# Fitting a minibinder to a phospholipase/carboxylesterase/thioesterase domain

A surface that mixes aliphatic and aromatic side chains with a carboxylate and exposed backbone poses a double problem: a partner must cover the nonpolar groups while satisfying the polar ones that lose their water. Here that surface belonged to a phospholipase/carboxylesterase/thioesterase domain-containing protein from the Terrabacteria group, and the partner was an 86-residue minibinder. Every structure and binding outcome below came from prediction, with nothing measured.

Target sequence: MQFSLQHLSRSPEEASESPPLLILLHGVGSNMYDLFGLAPYLDKRFLILSAQAPNAMQPGSFAWFPILEFQPTDIKIDAEAAEASRLQVIKFIKEAVESYKADPENVYLMGFSQGCIMSMSAMLSEPELLAGVVGMSGRILPEIEPKIADNERLKDFPVLWVHGLNDNVLPISHGRAARDQLTALPVDLTYKEYQMAHEVSGESLHDVAAWLTSQLDDD

Starting binder: MKYEIKSREEFDRIVQRLFREHGVTGIRLIAIAFPFAKAREESEDPTVTLPFKKKLFPSEEMRELLVAFARYLAKKEGVELIINDD

Computed backbone of the complex, before any changes:
């Protein structure tokens, strides 16, 4: 099968005919190898895929969508490119479940920065494709608002959001706005703030890994 | 060893090079550093094995820079480092 996104894979260490699936979405200017470095610390039951964003910037550097003007609290983006990438992520999820024979009832996204944006956009619009989402140091695009699924479709959907208090790229105000927006929806939000910048820390990684394991144990 | 870090200045240059030339962010670096601090807490003679198979890196250059980074950390933390390139 041809895949719509380039990706890396880590096979689960536990034998399974239908493994749970975790898809990693990297931030702007990075690539599929960056978040993939976290795979050794994530639950060994997962089939882990690390997807590469479709838009090359420089060799080794990719984006889900271009940023047209960047101020930390006022970011202008190419909205059509962001929408195209949302559809590509949705398509890739379906391709991955079919091709790898993953459990369609246990598919997770974990996204950092621009990858968090894409994870939230996919979840909010097509929650049935997923069993949970981890958002790291991102935001929710205003452009997704007309596409947000009905409350019935979002009821009790597990979301973990982690964010650094000292984030100078996407300030904590973006995380707090996302918290408020998600709290107004019937999702099951876990929200945590950390003493860190635009990054993943040892403490936040531990909590993300534990949250994902708890989702699989509660299944 | 193609690269060996002997000073803080060399460390800073390697980290900057990883970022600028290979798209390596602090996320990848923390993934390498995380087990060192934990191993130190759990053992008097800690050993860390890092899974550095070549297919996990887009280039041998990036891999060798990250090996140098890991060895420097292991020395600073007093941890025995094993690079698993199988």
């Amino acid at each position: 099968m041809q895949f719509s996104l380039q990706h890396l894979s880590r096979s689960p260490e536990e034998a399974s005919e239908s493994p749970p699936l975790l898809i990693l979405l990297h931030g702007v200017g990075s690539n599929m190898y960056d978040l993939f470095g976290l795979a050794p610390y994530l639950d060994k039951r997962f089939l882990i895929l690390s997807a590469q964003a479709p838009n090359a910037m420089q060799p080794g550097s990719f984006a889900w969508f271009p940023i047209l003007e960047f101020q930390p609290t006022d970011i202008k983006i190419d909205a059509e490119a962001a929408e195209a990438s949302r559809l590509q992520v949705i398509k890739f999820i379906k391709e991955a479940v079919e091709s790898y024979k993953a459990d369609p009832e246990n598919v997770y996204l974990m996204g950092f920065s621009q990858g968090c944006i894409m994870s939230m956009s996919a979840m909010l619009s097509e929650p049935e494709l997923l069993a949970g989402v981890v958002g790291m140091s991102g935001r929710i695009l205003p452009e997704i608002e007309p596409k947000i699924a009905d409350n019935e479709r979002l009821k009790d959907f597990p979301v973990l959001w982690v964010h650094g208090l000292n984030d100078n790229v996407l300030p904590i105000s973006h995380g707090r706005a996302a918290r408020d927006q998600l709290t107004a929806l019937p999702v099951d939000l876990t929200y945590k703030e950390y003493q860190m910048a635009h990054e993943v820390s040892g403490e936040s990684l531990h909590d993300v890994a534990a949250w994902l394991t708890s989702q699989l144990d509660d299944d | 060893m193609k690269y060996e870090i002997k000073s803080r200045e060399e460390f800073d240059r390697i980290v900057q090079r990883l970022f600028r030339e290979h798209g390596v962010t602090g996320i990848r670096l923390i993934a390498i550093a995380f087990p060192f601090a934990k191993a130190r807490e759990e053992s008097e003679d800690p050993t860390v094995t890092l899974p550095f198979k070549k297919k996990l890196f887009p280039s041998e250059e990036m891999r060798e820079l990250l090996v140098a980074f890991a060895r420097y950390l292991a020395k600073k933390e007093g941890v025995e480092l094993i690079i698993n390139d199988d």

Each round made one substitution in the incumbent, the best binder up to that point.

## Round 1: p.Pro58Met

Binder Pro58, in a loop, rested against target Tyr33. With methionine there, the design scored far above the start and became the incumbent. Met58 kept the Tyr33 contact and also reached target Gly60, suggesting that a longer, flexible nonpolar chain covered this patch better.

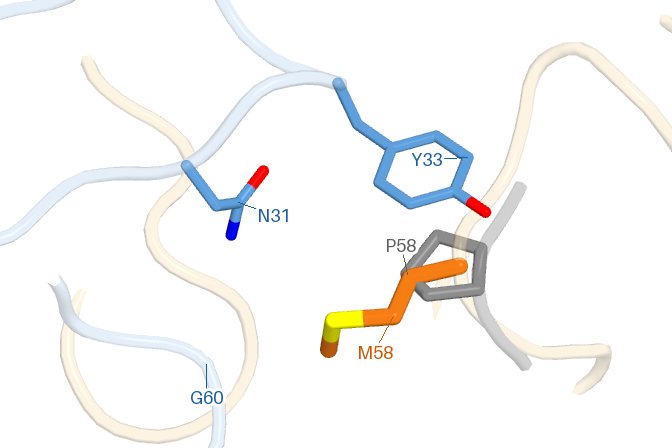
The p.Pro58Met site, with the old side chain in gray, the new in orange, and target Asn31, Tyr33 and Gly60 in blue. Throughout, dashed lines are the polar contacts of just the one model drawn; only those that persist from model to model count as bonds in the text.

## Round 2: p.Ile27Leu

In the binder's second helix, Ile27 nestled among target Leu35, Leu38, Phe112 and Val200. Its isomer leucine was predicted to destabilize the complex greatly. No reliable binding pose emerged. Since hydrophobicity hardly changed, side-chain shape probably mattered.

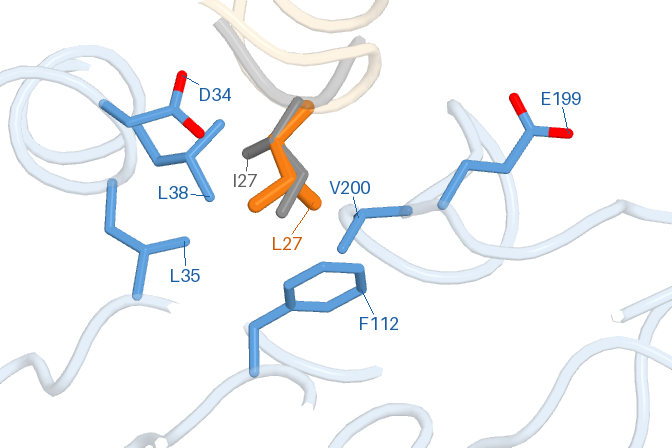
The p.Ile27Leu substitution among target Leu35, Leu38, Phe112 and Val200.

## Round 3: p.Arg28Thr

The neighboring binder residue, Arg28, hydrogen-bonded to the backbone of target Tyr33 and lay against Asp34 and Gly37. Threonine scored far below the incumbent, and the binder's placement became uncertain. The short side chain presumably could not reproduce arginine's reach.

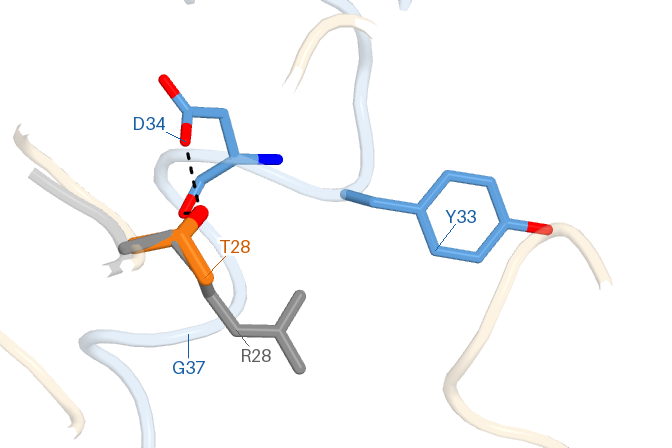
Target Tyr33, Asp34 and Gly37 around p.Arg28Thr.

## Round 4: p.Phe57Trp

Tryptophan replaced binder Phe57, a loop residue that only grazed target Tyr33. The prediction was a strong destabilization of the complex. Without a dependable pose, the cause remained unclear, although the larger ring may have been hard to accommodate.

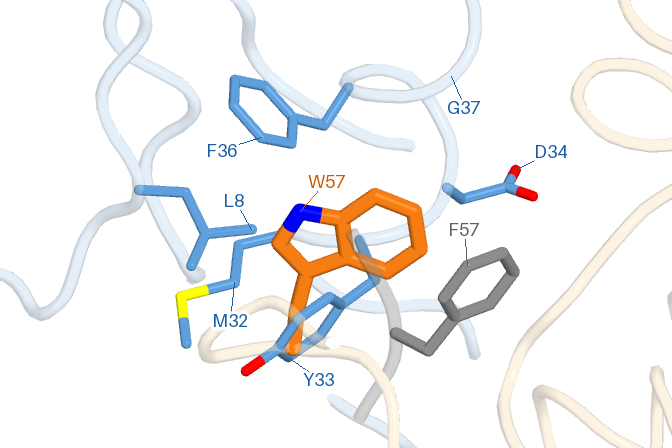
The p.Phe57Trp variant overlaid on the earlier pose, near target Leu8, Tyr33 and Phe36.

## Round 5: p.Phe57Lys

The same phenylalanine, at the edge of target Tyr33, next gave way to a flexible cation. This variant scored far below the incumbent and could not be placed with confidence. Phe57 may have supported the binder's own loop, a role its slight target contact would not reveal.

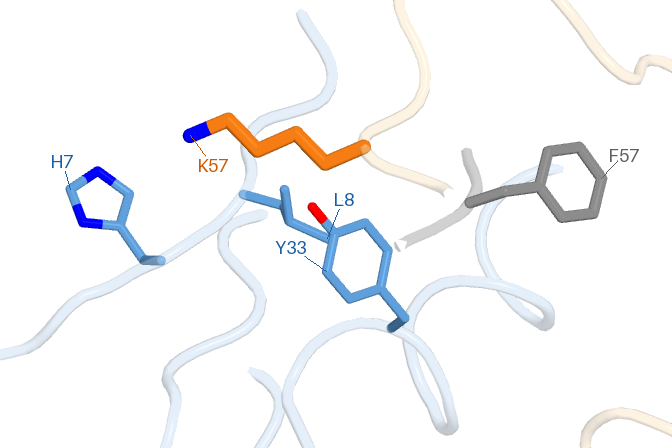
The p.Phe57Lys variant overlaid on the earlier pose, with target His7, Leu8 and Tyr33.

## Round 6: p.Leu56Asp

Binder Leu56, in the same loop, leaned on target Phe36. Aspartate was predicted to stabilize the complex and was carried forward alongside Met58. Asp56 only brushed Tyr33 and Phe36, so the contacts did not explain the gain. A carboxylate may simply have suited a partly exposed loop position.

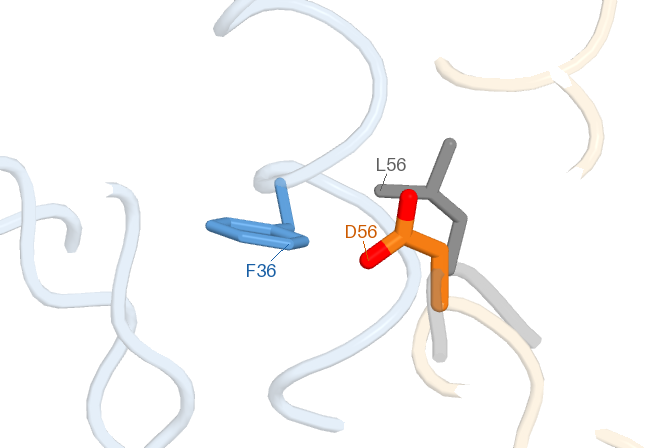
The p.Leu56Asp substitution beside target Phe36.

## Round 7: p.Met58Gln

Binder Met58, spanning target Tyr33 and Gly60, was exchanged for glutamine, similar in length but polar. The result scored far below the incumbent. Gln58 retained Tyr33 but lost Gly60, while binder Ile30 gained a contact with target Ser201. The amide probably suited this patch less well than the more easily desolvated thioether.

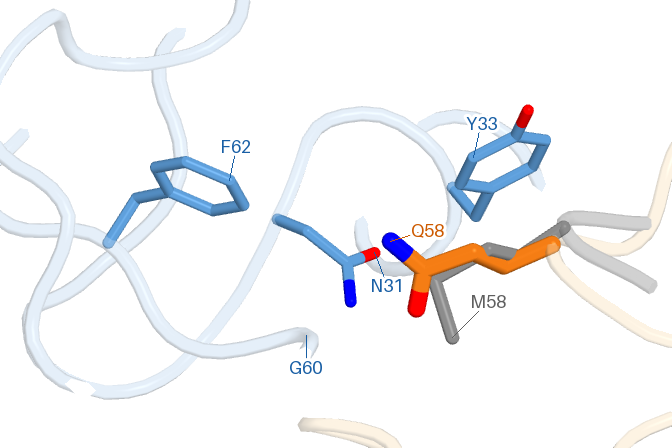
Target Asn31, Tyr33, Gly60 and Phe62 around p.Met58Gln.

## Round 8: p.Ile27Val

Valine trimmed one carbon from binder Ile27, which contacted target Leu35, Leu38, Phe112 and Val200. The variant scored about level with the incumbent, and isoleucine stayed. Val27 kept the same partners, and binder Ile30 settled against target Val200 and Ser201. Valine shares isoleucine's β-branch whereas leucine does not, which may explain their different fates.

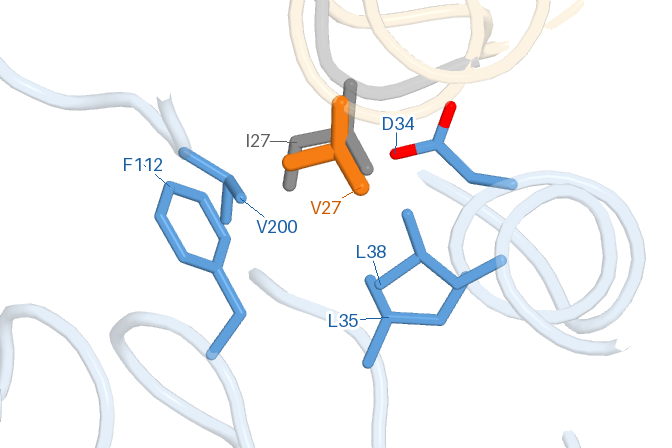
The p.Ile27Val substitution with target Leu35, Leu38, Phe112 and Val200.

## Round 9: p.Lys55Thr

The binder's loop residue Lys55 made glancing contact with target Leu8, Ser9 and Tyr33. Threonine scored below the incumbent. It still skimmed Leu8 and Tyr33 but no longer Ser9, a difference too small to explain the result convincingly.

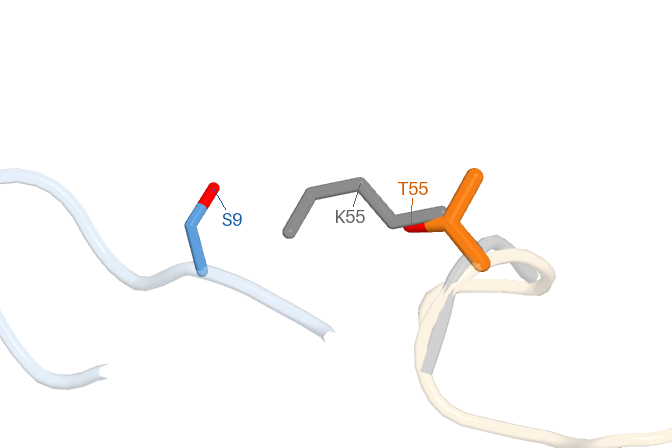
The p.Lys55Thr substitution near target Ser9.

## Round 10: p.Phe57Tyr

This substitution added a hydroxyl to binder Phe57, which lightly touched target Tyr33. It was predicted to destabilize the complex, though less severely than tryptophan or lysine had. The light contact persisted and offered no explanation. Perhaps a ring of nearly the original size partly preserved the loop's shape.

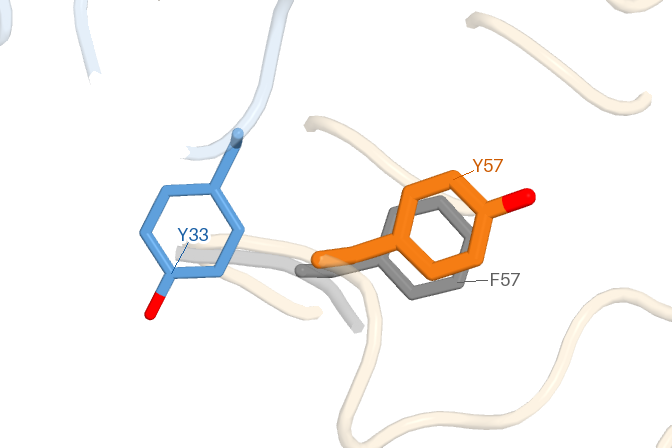
Target Tyr33 beside p.Phe57Tyr.

## Round 11: p.Met58Arg

Arginine brought a positive charge to the spot where binder Met58 met target Tyr33 and Gly60. The design scored far below the incumbent. Arg58 kept both contacts, so reach alone was insufficient. Together with glutamine, it suggested a preference for nonpolar character here.

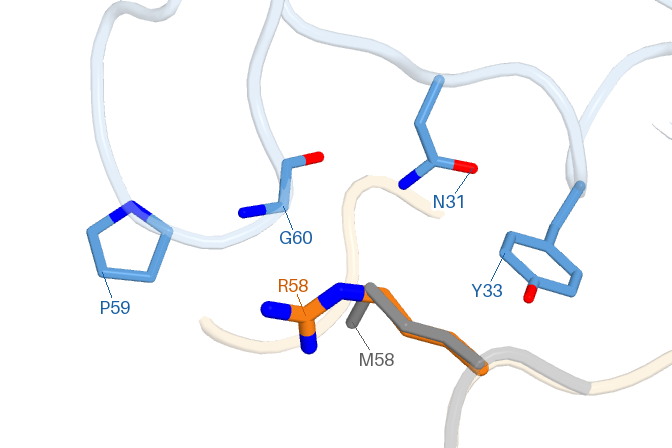
The p.Met58Arg substitution with target Asn31, Tyr33, Pro59 and Gly60.

## Round 12: p.Ile27Ser

Small, polar serine replaced binder Ile27 in the cluster of target Leu35, Leu38, Phe112 and Val200. A large destabilization of the complex was predicted, and no trustworthy pose remained. Serine probably left the hydrophobic hollow unfilled.

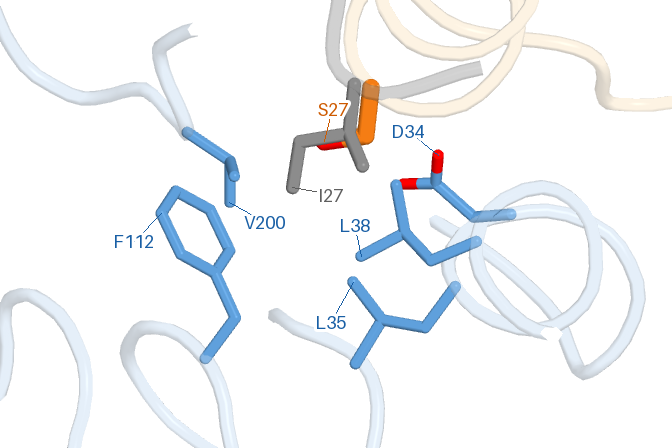
Target Leu35, Leu38, Phe112 and Val200 surrounding p.Ile27Ser.

## Round 13: p.Lys55Tyr

Binder Lys55, on the fringe of target Leu8, Ser9 and Tyr33, became tyrosine. This scored far below the incumbent and left the binding geometry unresolved. Both replacements at this position sacrificed charge and flexibility, either of which might have mattered.

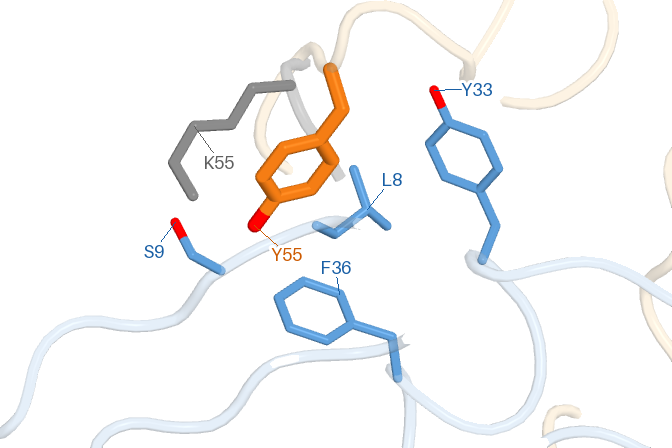
The p.Lys55Tyr variant overlaid on the earlier pose, near target Leu8, Ser9, Tyr33 and Phe36.

## Round 14: p.Ile30Leu

In the binder's second helix, Ile30 scarcely reached target Val200. Leucine scored above the incumbent and was retained with Asp56 and Met58. Leu30 fitted against both Val200 and Ser201. Moving the branch outward probably brought more bulk to the target loop, and leucine's greater helix propensity may have helped.

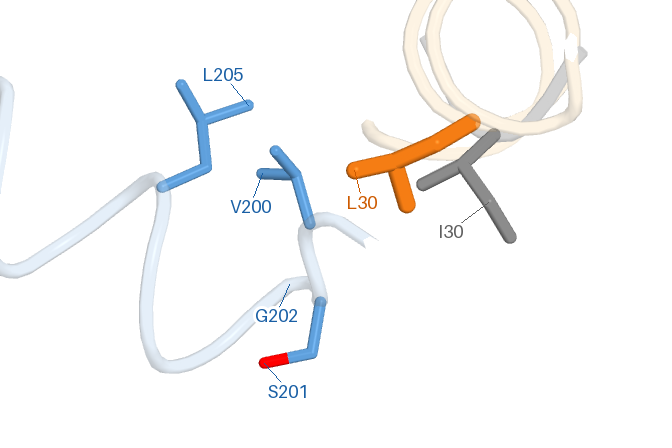
The p.Ile30Leu substitution with target Val200, Ser201, Gly202 and Leu205.

## Round 15: p.Ala31Pro

Binder Ala31 sat against target Gly37 and Leu38, its backbone hydrogen-bonded to Tyr41. Proline was predicted to destabilize the complex severely, and no convincing pose was found. Lacking an amide hydrogen and constrained by its ring, proline likely distorted the second helix.

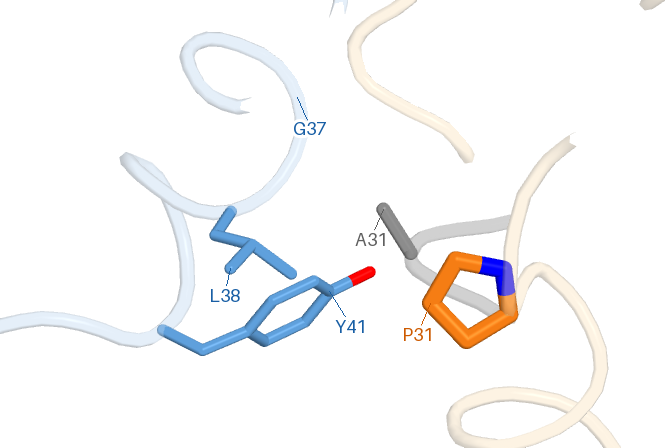
The p.Ala31Pro variant overlaid on the earlier pose, with target Gly37, Leu38 and Tyr41.

## Round 16: p.Thr25Asp

The binder's loop residue Thr25 lay against target Asp34, hydrogen-bonding to it through both backbone and side chain. Aspartate scored far below the incumbent. Those bonds disappeared and two carboxylates stood close together, so repulsion probably compounded the loss.

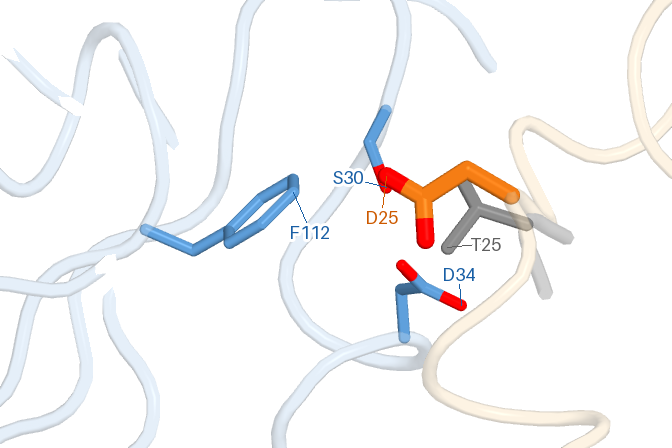
Target Ser30, Asp34 and Phe112 around p.Thr25Asp.

## Round 17: p.Arg28Asp

Aspartate reversed the charge of binder Arg28, which bonded to the target's Tyr33 backbone and contacted Asp34 and Gly37. The variant scored far below the incumbent and had no well-defined pose. Like threonine, aspartate lacked arginine's length and positive charge, and it may also have repelled Asp34.

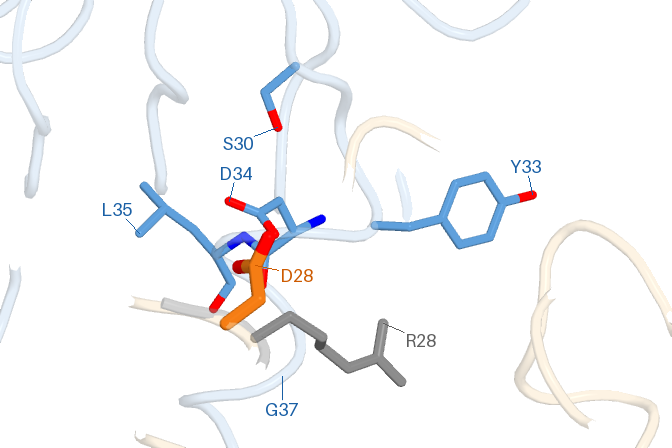
The p.Arg28Asp variant overlaid on the earlier pose, near target Tyr33, Asp34 and Gly37.

## The final design and the preferences of the site

The best design, from round 14, combined p.Ile30Leu, p.Leu56Asp and p.Pro58Met. It scored far above the start, with a confidently predicted interface.

Final binder: MKYEIKSREEFDRIVQRLFREHGVTGIRLLAIAFPFAKAREESEDPTVTLPFKKKDFMSEEMRELLVAFARYLAKKEGVELIINDD

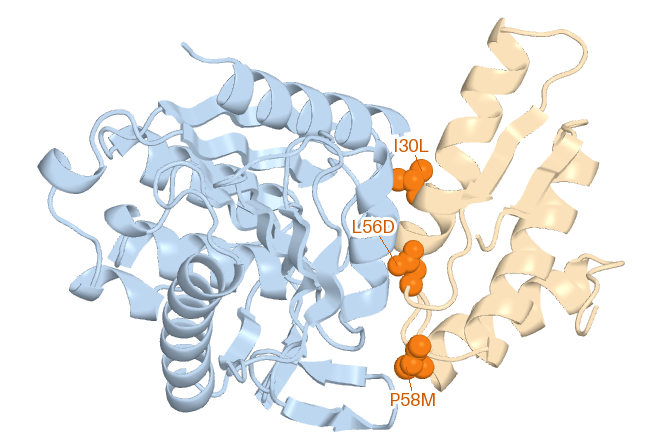
The whole final complex, with the target in pale blue, the binder in pale orange and the substituted side chains as orange spheres.

Along the binder's second helix, the predictions favored a β-branched hydrophobe at position 27 for the cluster around target Phe112, arginine at 28 beside target Tyr33 and Asp34, leucine at 30 against target Val200 and Ser201, and alanine over proline at 31. Binder Phe34 and Pro35 covered target Tyr41, while binder His22 and Gly23 made backbone hydrogen bonds to target Asn31 and Ser30, although these positions were never varied.

In the binder's loops, the predictions favored hydrogen-bonding threonine at 25 and long, nonpolar methionine at 58. Aspartate was preferred to leucine at 56, where it rested on target Phe36 in the final model. Lys55 and Phe57 were best left alone despite their sparse contacts. The changes to avoid were acidic side chains near target Asp34, polar or charged groups at the nonpolar contacts of binder positions 27 and 58, leucine at 27, and proline at 31.